# Design review: a nanobody against a Comamonadaceae GAF domain-containing protein

Target, the GAF domain-containing protein: MSAPQDDPLVAQAYGLLVATADHRGDAALDENVHKVLAVLRSRMKMDVVFVSRFENGQRIFKAVDAAPRTAGHVRPGHGDPLEESWCHRIVNGRLPQYIHDAAPLVESGEAPPSGKGIGTHLSVPVVLSDGQVFGTLCAFAFHVNEDVSLQDVWRLRAVADLIAKRIEPDKA

Starting nanobody: EVQLVESGGGLVQAGESLRLSCAASGSLFNILEMGWYRQPPGKQREGVAAILSDGSTIYAESVKGRFAISKANAKNTVYLQMNSLRPEDTAVYYCKVLRGSRLYWGQGTQVTVSS

A model of the two together, with the target as the first chain:
């Protein structure tokens, strides 16, 4: 595990995702994952935080925590084709994992129009123990968020690793 | 796919320097991240340094100001310059490449720092 023990956010996520003995053995996302998303949204001062999964040529929103005014922008169970999704472009290095202001990228056509209104956007892959990318852990705001920086990529990656452990079957 | 070979490890005294190299072969398109992780004795693997697809760099707080990551695109090689080494830097150092839908690791190179 590559989680930094000194980071209070990552430590809280560890308590919810790993130290809890009772977790599901399938790929389903449970209440403790949702609690972690809420902690991320609050601590990073973002508007939406979600986990997505890549499956069958689609990006599917699996778990979402959103500010009340933004509820409904990203709906659990809803999906888009991979080539139209921000998540897939980011995982393939076609968009940065940290975007200070997404507006110019949408206006230029470099990013899909589904991102209209997004300012700061942060996205990291959720990587399973066999090296396969499950999907992404994403956080964004409908404004430029000066409290988020490039270093938060690894902070978010550490949480994504804990989520991956939560959703994988235990090893024998 | 992608094959990674690390080199440059060894035994050094505290305060000395080492330079690790990671030679990558195979398809290097769509690279999201290249970097170095380490596994200290009896501990879990932890991130050390990375270069992201836009060229920006990230460092673990414990190595910031002492270690420097760089990339030689013409040689498909990533370097980790490790200065002011400490006994707690002792670990197996792994090269990492995240490309599209898959993460790749090297075999690792041992770094041992004696006091």
């Amino acid at each position: 595990m590559s989680a930094p023990q000194d980071d209070p956010l990552v430590a809280q996520a560890y308590g919810l995702l790993v130290a809890t003995a009772d977790h599901r053995g399938d790929a389903a996302l449970d209440e403790n994952v949702h609690k972690v998303l809420a902690v991320l949204r609050s601590r990073m001062k973002m508007d939406v935080v979600f986990v997505s999964r890549f499956e069958n040529g689609q990006r599917i929103f699996k778990a979402v925590d959103a500010a009340p005014r933004t509820a409904g922008h990203v709906r659990p169970g809803h999906g888009d084709p991979l080539e139209e999704s921000w998540c897939h472009r980011i995982v393939n290095g076609r968009l940065p994992q940290y975007i200070h202001d997404a507006a110019p990228l949408v206006e230029s056509g470099e990013a899909p129009p589904s991102g209209k209104g997004i300012g700061t956007h942060l996205s990291v892959p959720v990587v399973l123990s066999d090296g396969q990318v499950f999907g992404t852990l994403c956080a964004f705001a409908f404004h430029v968020n000066e409290d988020v920086s490039l270093q938060d990529v690894w902070r978010l990656r550490a949480v994504a690793d804990l989520i991956a452990k939560r959703i994988e079957p235990d090893k024998a | 796919e992608v094959q990674l070979v690390e080199s440059g490890g060894g035994l050094v005294q505290a305060g000395e320097s080492l330079r690790l190299s990671c030679a990558a072969s195979g398809s290097l398109f769509n690279i999201l991240e290249m970097g170095w992780y380490r596994q200290p004795p009896g501990k879990q693997r932890e991130g050390v340094a990375a270069i992201l697809s836009d060229g920006s760099t990230i460092y673990a707080e414990s190595v910031k100001g002492r270690f420097a990551i760089s990339k030689a695109n013409a040689k498909n090689t990533v370097y980790l310059q490790m200065n002011s080494l400490r006994p707690e830097d002792t670990a197996v150092y792994y090269c990492k490449v995240l490309r599209g839908s898959r993460l790749y690791w090297g075999q690792g190179t041992q770094v041992t720092v004696s006091s």

The site combined target helices around V91 and W154, strand residues P125 and V127, and nearby loops. The binder's CDR1 lay by target V91 and N92, its CDR2 covered target L150, V153 and W154, and its CDR3 paired backbones with target G131 and V133.

Every structure and binding effect here was computed, not measured. Numbering runs sequentially along each chain, without an antibody scheme. Mutations are always the binder's, and the reference is the best design at that point.

## I58L + G100I

With I58L + G100I, predicted binding fell far below the starting reference. Binder I58 had rested on target L150, V153 and W154, while binder G100 had grazed target V91, N92 and V133. Shifted branching or lost glycine flexibility may have hurt, but the candidate could not be placed reliably.

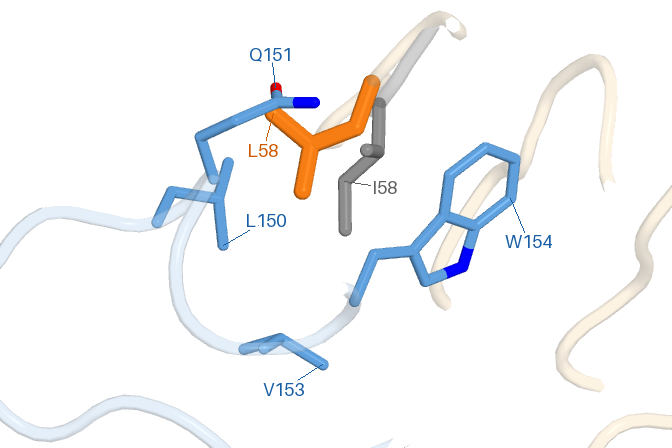
I58L overlaid on the earlier pose by target L150, V153 and W154, with the old side chain gray, the new orange and target residues blue. Dashes in these pictures mark polar contacts in a single prediction; only those that persist from model to model count as bonds in the text.

## Y59F + L103Y

Introducing Y59F + L103Y was predicted to weaken binding sharply. Binder Y59 had bonded to target Q151 through its backbone, which phenylalanine retains. Binder L103 had packed against target V127 and G131, where tyrosine may have fitted poorly. No dependable pose emerged to check this.

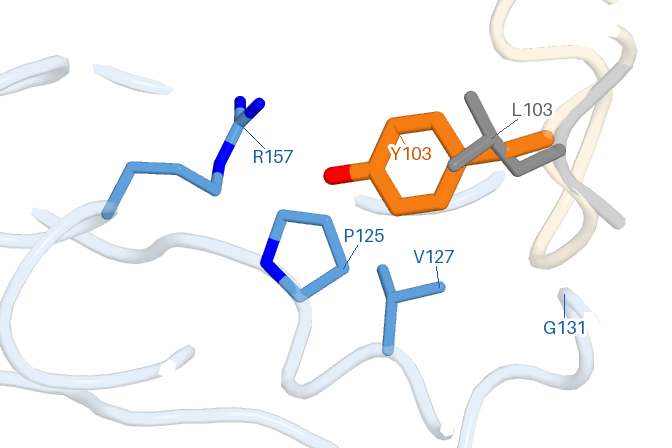
L103Y overlaid on the earlier pose by target P125, V127 and G131.

## D54Y + L98E

The modelled interaction of D54Y + L98E lost much of the reference's strength. Binder D54 had only brushed target P96, whereas binder L98 had rested on target P125. Burying a charge there would plausibly be costly, although the candidate's position was uncertain.

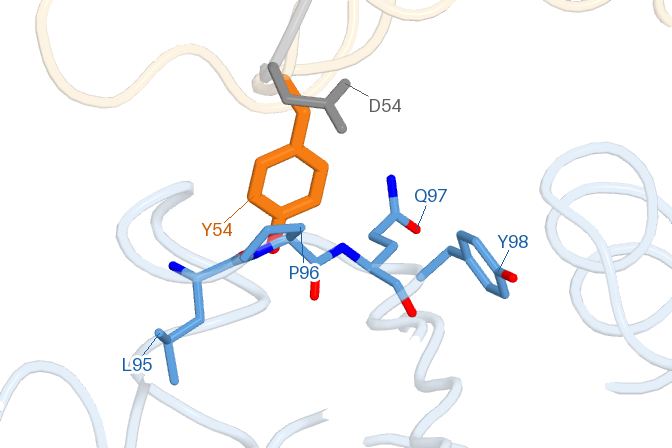
D54Y overlaid on the earlier pose by target L95, P96 and Q97.

## N30Y + I58F

N30Y + I58F sent predicted binding steeply down. Aromatic rings replaced binder N30, which had met target N92, and binder I58, on the target's W154 helix. Either might have crowded the interface, but the model was too uncertain to tell.

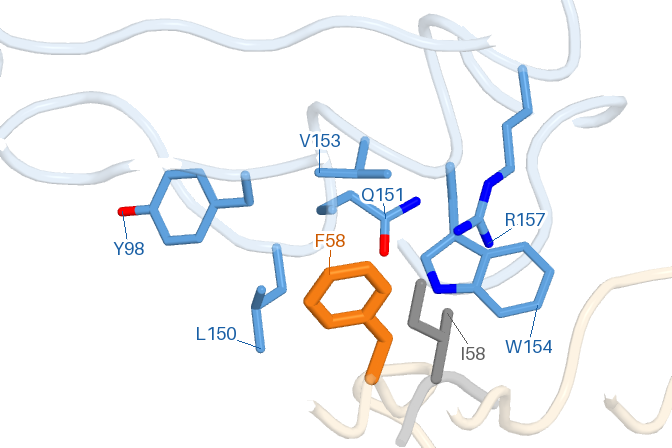
I58F beside target L150, V153 and W154.

## E33F + I58M

With E33F + I58M introduced, binding was expected to weaken greatly. Phenylalanine could not keep binder E33's salt bridge to target R157, and methionine made the hydrophobic side chain at 58 more flexible. Without a credible pose, both remained suspects.

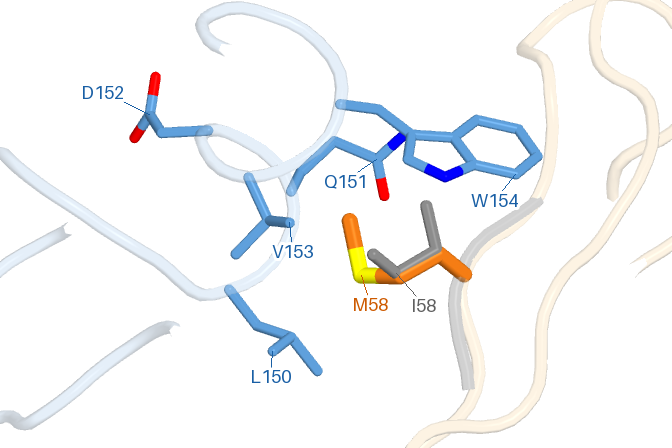
I58M overlaid on the earlier pose by target L150, V153 and W154.

## T57F + I58M

The T57F + I58M candidate lost predicted strength against the reference. Binder T57 had scarcely reached target L150, and again no trustworthy pose resulted. Every I58 replacement had fared worse, suggesting that isoleucine suited this helix, though none was tested alone.

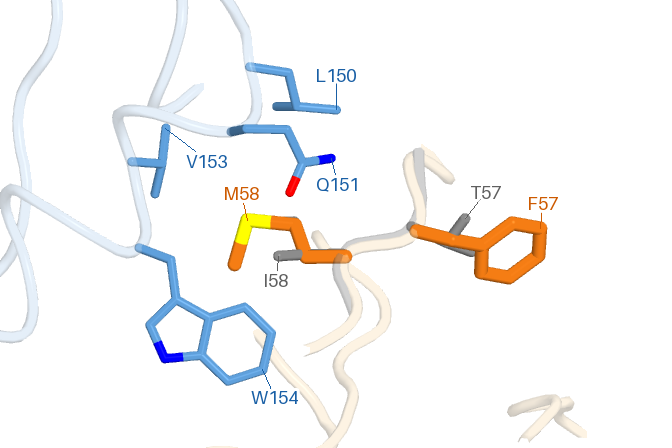
T57F + I58M beside target L150, V153 and W154.

## L32A + S56R

L32A + S56R raised predicted binding far above the reference. Binder L32 had touched target V91, Q97 and P125, of which alanine kept only V91. Binder R56 retained serine's contact with target L150 and added a hydrogen bond to the backbone of target Y98.

New hydrogen bonds also joined binder E33 to target Q97, and the backbones of binder G100 and target V91. The smaller alanine may have let the loops settle closer, but either mutation could have contributed. Both were carried into the new reference.

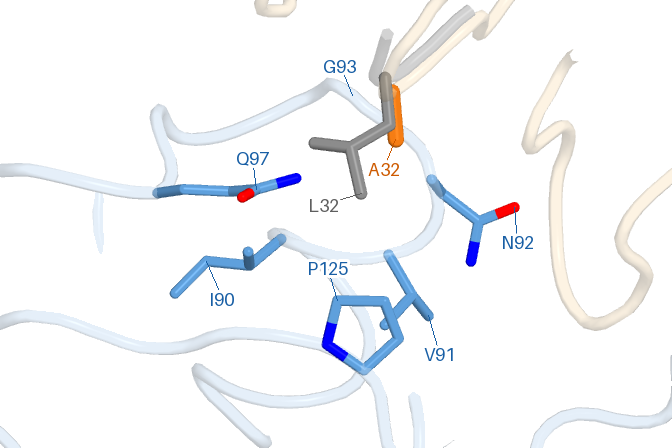
L32A beside target V91, Q97 and P125.

## S53G + L98Y

Adding S53G + L98Y was predicted to weaken binding severely. Binder S53 had lain against target G93, and binder L98 against target P125. Glycine may have loosened CDR2, or tyrosine may have mismatched a compact nonpolar contact; the new arrangement was unresolved.

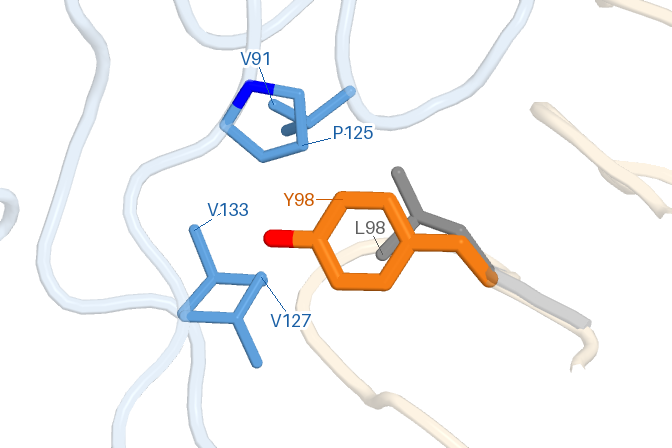
L98Y overlaid on the earlier pose by target V91, P125 and V127.

## R56S + S101L

The computed interaction of R56S + S101L gained strength over the reference. Binder L101 kept serine's backbone bond to target V133 and added packing against target F54, H88, V91 and V133, a largely nonpolar patch suited to leucine. Binder L52 also met target Q97.

Restored binder S56 still touched target L150 but lost the bond to target Y98, and binder G100 lost its bond to target V91. The new packing probably outweighed these losses. This candidate became the reference, carrying A32 and L101.

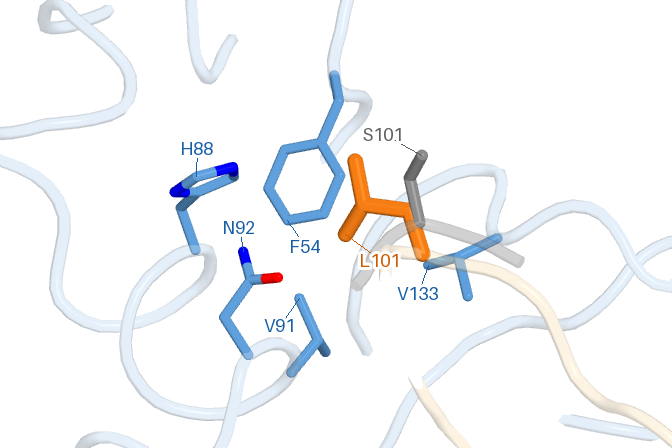
S101L beside target F54, H88, V91 and V133.

## L101T + R102N

L101T + R102N brought predicted binding far below the reference. Binder T101 kept the backbone bond but packed only against target F54, and binder N102 lost arginine's hydrogen bond to the backbone of target D130. Both losses plausibly mattered, despite added packing of binder L103 on target G131.

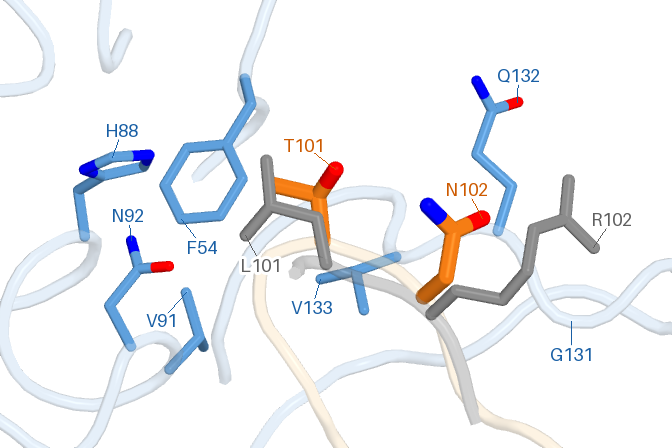
L101T + R102N beside target F54, H88, Q132 and V133.

## N30S + A32L

Introducing N30S + A32L was expected to weaken binding. Binder S30 hardly reached target N92. Binder L32 touched more of the target than alanine had, adding I90, Q97 and P125, yet binder E33 and L52 lost target Q97, and binder L101 lost target H88. Bulk at 32 appeared to cost contacts elsewhere, although N30S confounded the comparison.

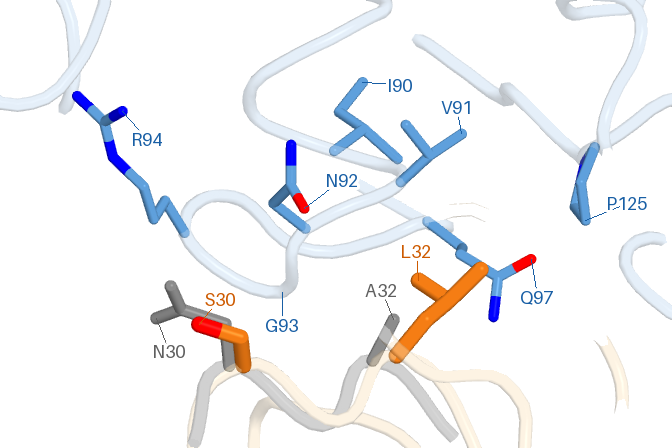
N30S + A32L beside target V91, N92, Q97 and P125.

## N30D + S56K

The modelled interaction of N30D + S56K was weaker than the reference's. Binder D30 traded packing on target N92 for a salt bridge to target R94, while binder K56 stayed on target L150. The bridge may not have repaid the lost packing and the cost of desolvating charges.

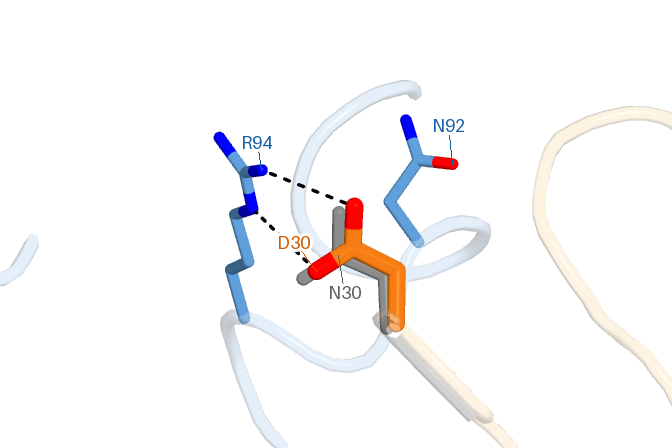
N30D beside target N92 and R94.

## K96F + L103F

With K96F + L103F, predicted binding dropped sharply. Binder F96 removed a positive charge near target R157 but found no lasting contact. Binder F103 kept leucine's contacts and added packing on target G131, and binder S53 gained a bond to target G93. However, binder N30, D54 and L101 lost packing on target N92, P96 and V133, respectively, suggesting a wider disturbance.

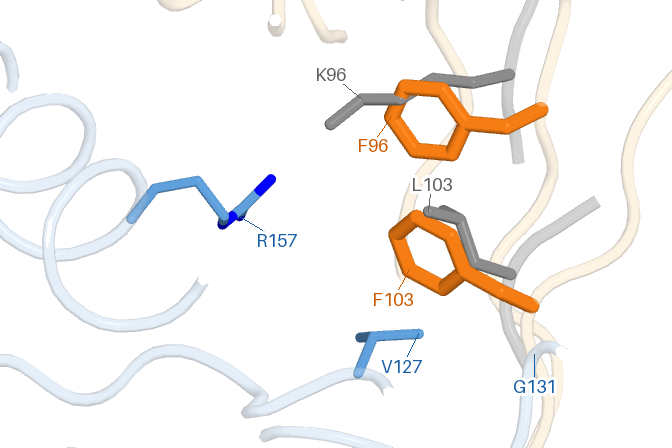
K96F + L103F beside target V127, G131 and R157.

## N30R + L103F

Adding N30R + L103F was predicted to weaken binding. Binder R30 only skimmed target N92. Binder F103 reached target P125 as binder L98 lost it, and binder A50 and L101 lost packing on target W154 and V133, respectively. Gains elsewhere, including a bond from binder Q44 to target K165, apparently did not compensate.

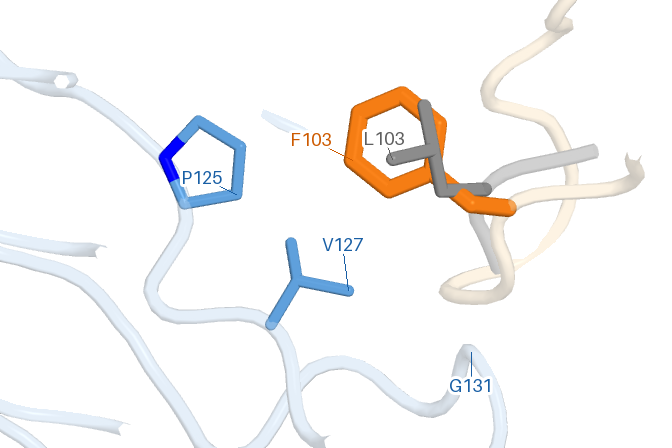
L103F beside target P125, V127 and G131.

## Y59H + G100L

The Y59H + G100L candidate lost computed strength against the reference. Binder H59 kept the backbone bond to target Q151, and binder L100, like glycine, merely grazed target N92. Binder N30 switched from packing on that residue to bonding with its backbone. These small changes did not explain the decline.

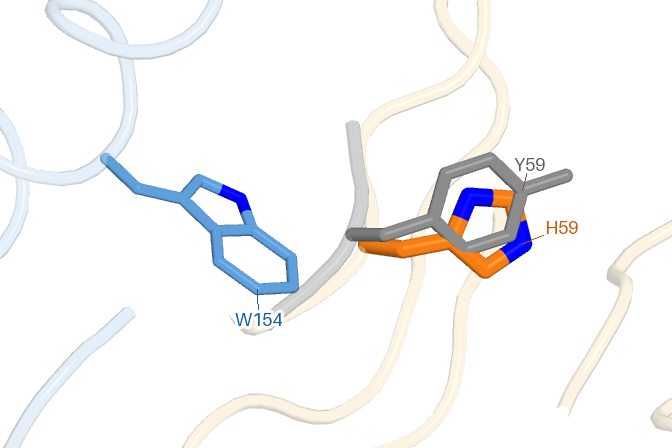
Y59H beside target W154.

## S53T + Y59F

S53T + Y59F lowered predicted binding relative to the reference. Binder T53 still lay against target G93, and binder F59 kept its backbone bond to target Q151, so the contacts offered no explanation.

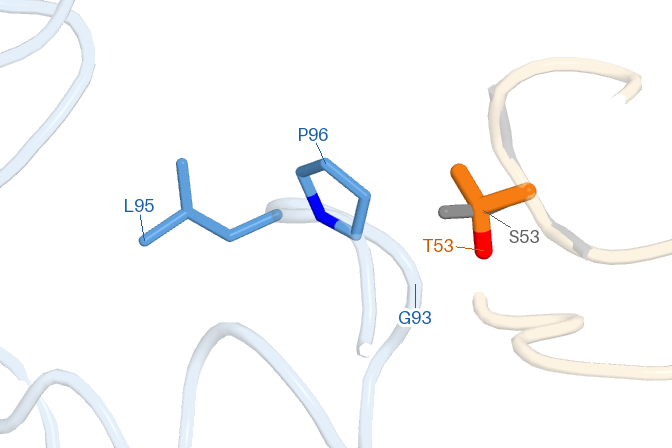
S53T beside target G93, L95 and P96.

## L32A + S101L

The best design carried L32A + S101L. Its predicted binding was far better than the start's, with moderate confidence in the modelled interface.

Final sequence: EVQLVESGGGLVQAGESLRLSCAASGSLFNIAEMGWYRQPPGKQREGVAAILSDGSTIYAESVKGRFAISKANAKNTVYLQMNSLRPEDTAVYYCKVLRGLRLYWGQGTQVTVSS

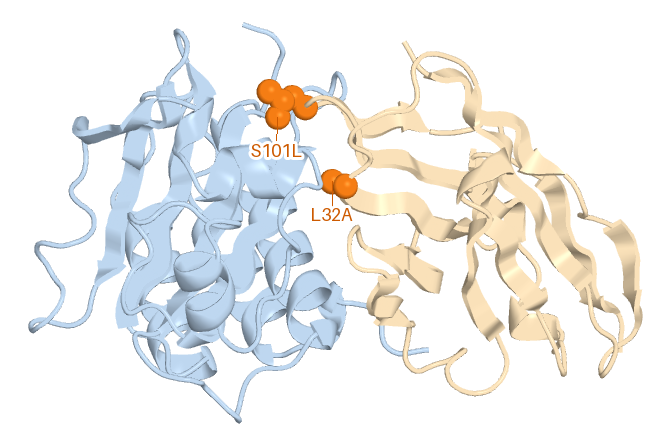
The final complex, with the target pale blue, the binder pale orange and the L32A + S101L side chains as orange spheres.

## What this target wanted

The predictions favored aliphatic side chains in the binder's CDR3: L101 against target F54, H88, V91 and V133, L98 on target P125, and L103 on target V127. Backbone pairing and binder R102's bond to target D130 accompanied them. In CDR1, they favored a small residue at 32, asparagine at 30, and glutamate at 33 to engage target Q97 and R157. In CDR2, they favored keeping I58 against target L150, V153 and W154.

The predictions argued against aromatic residues at binder 98 or 103, a charge at 98, a small polar residue at 101, and replacing binder N30 or I58. Because mutations came in pairs, each preference remained an inference. An added local contact was a poor guide on its own, since several candidates gained one, shed others and bound less well in the predictions.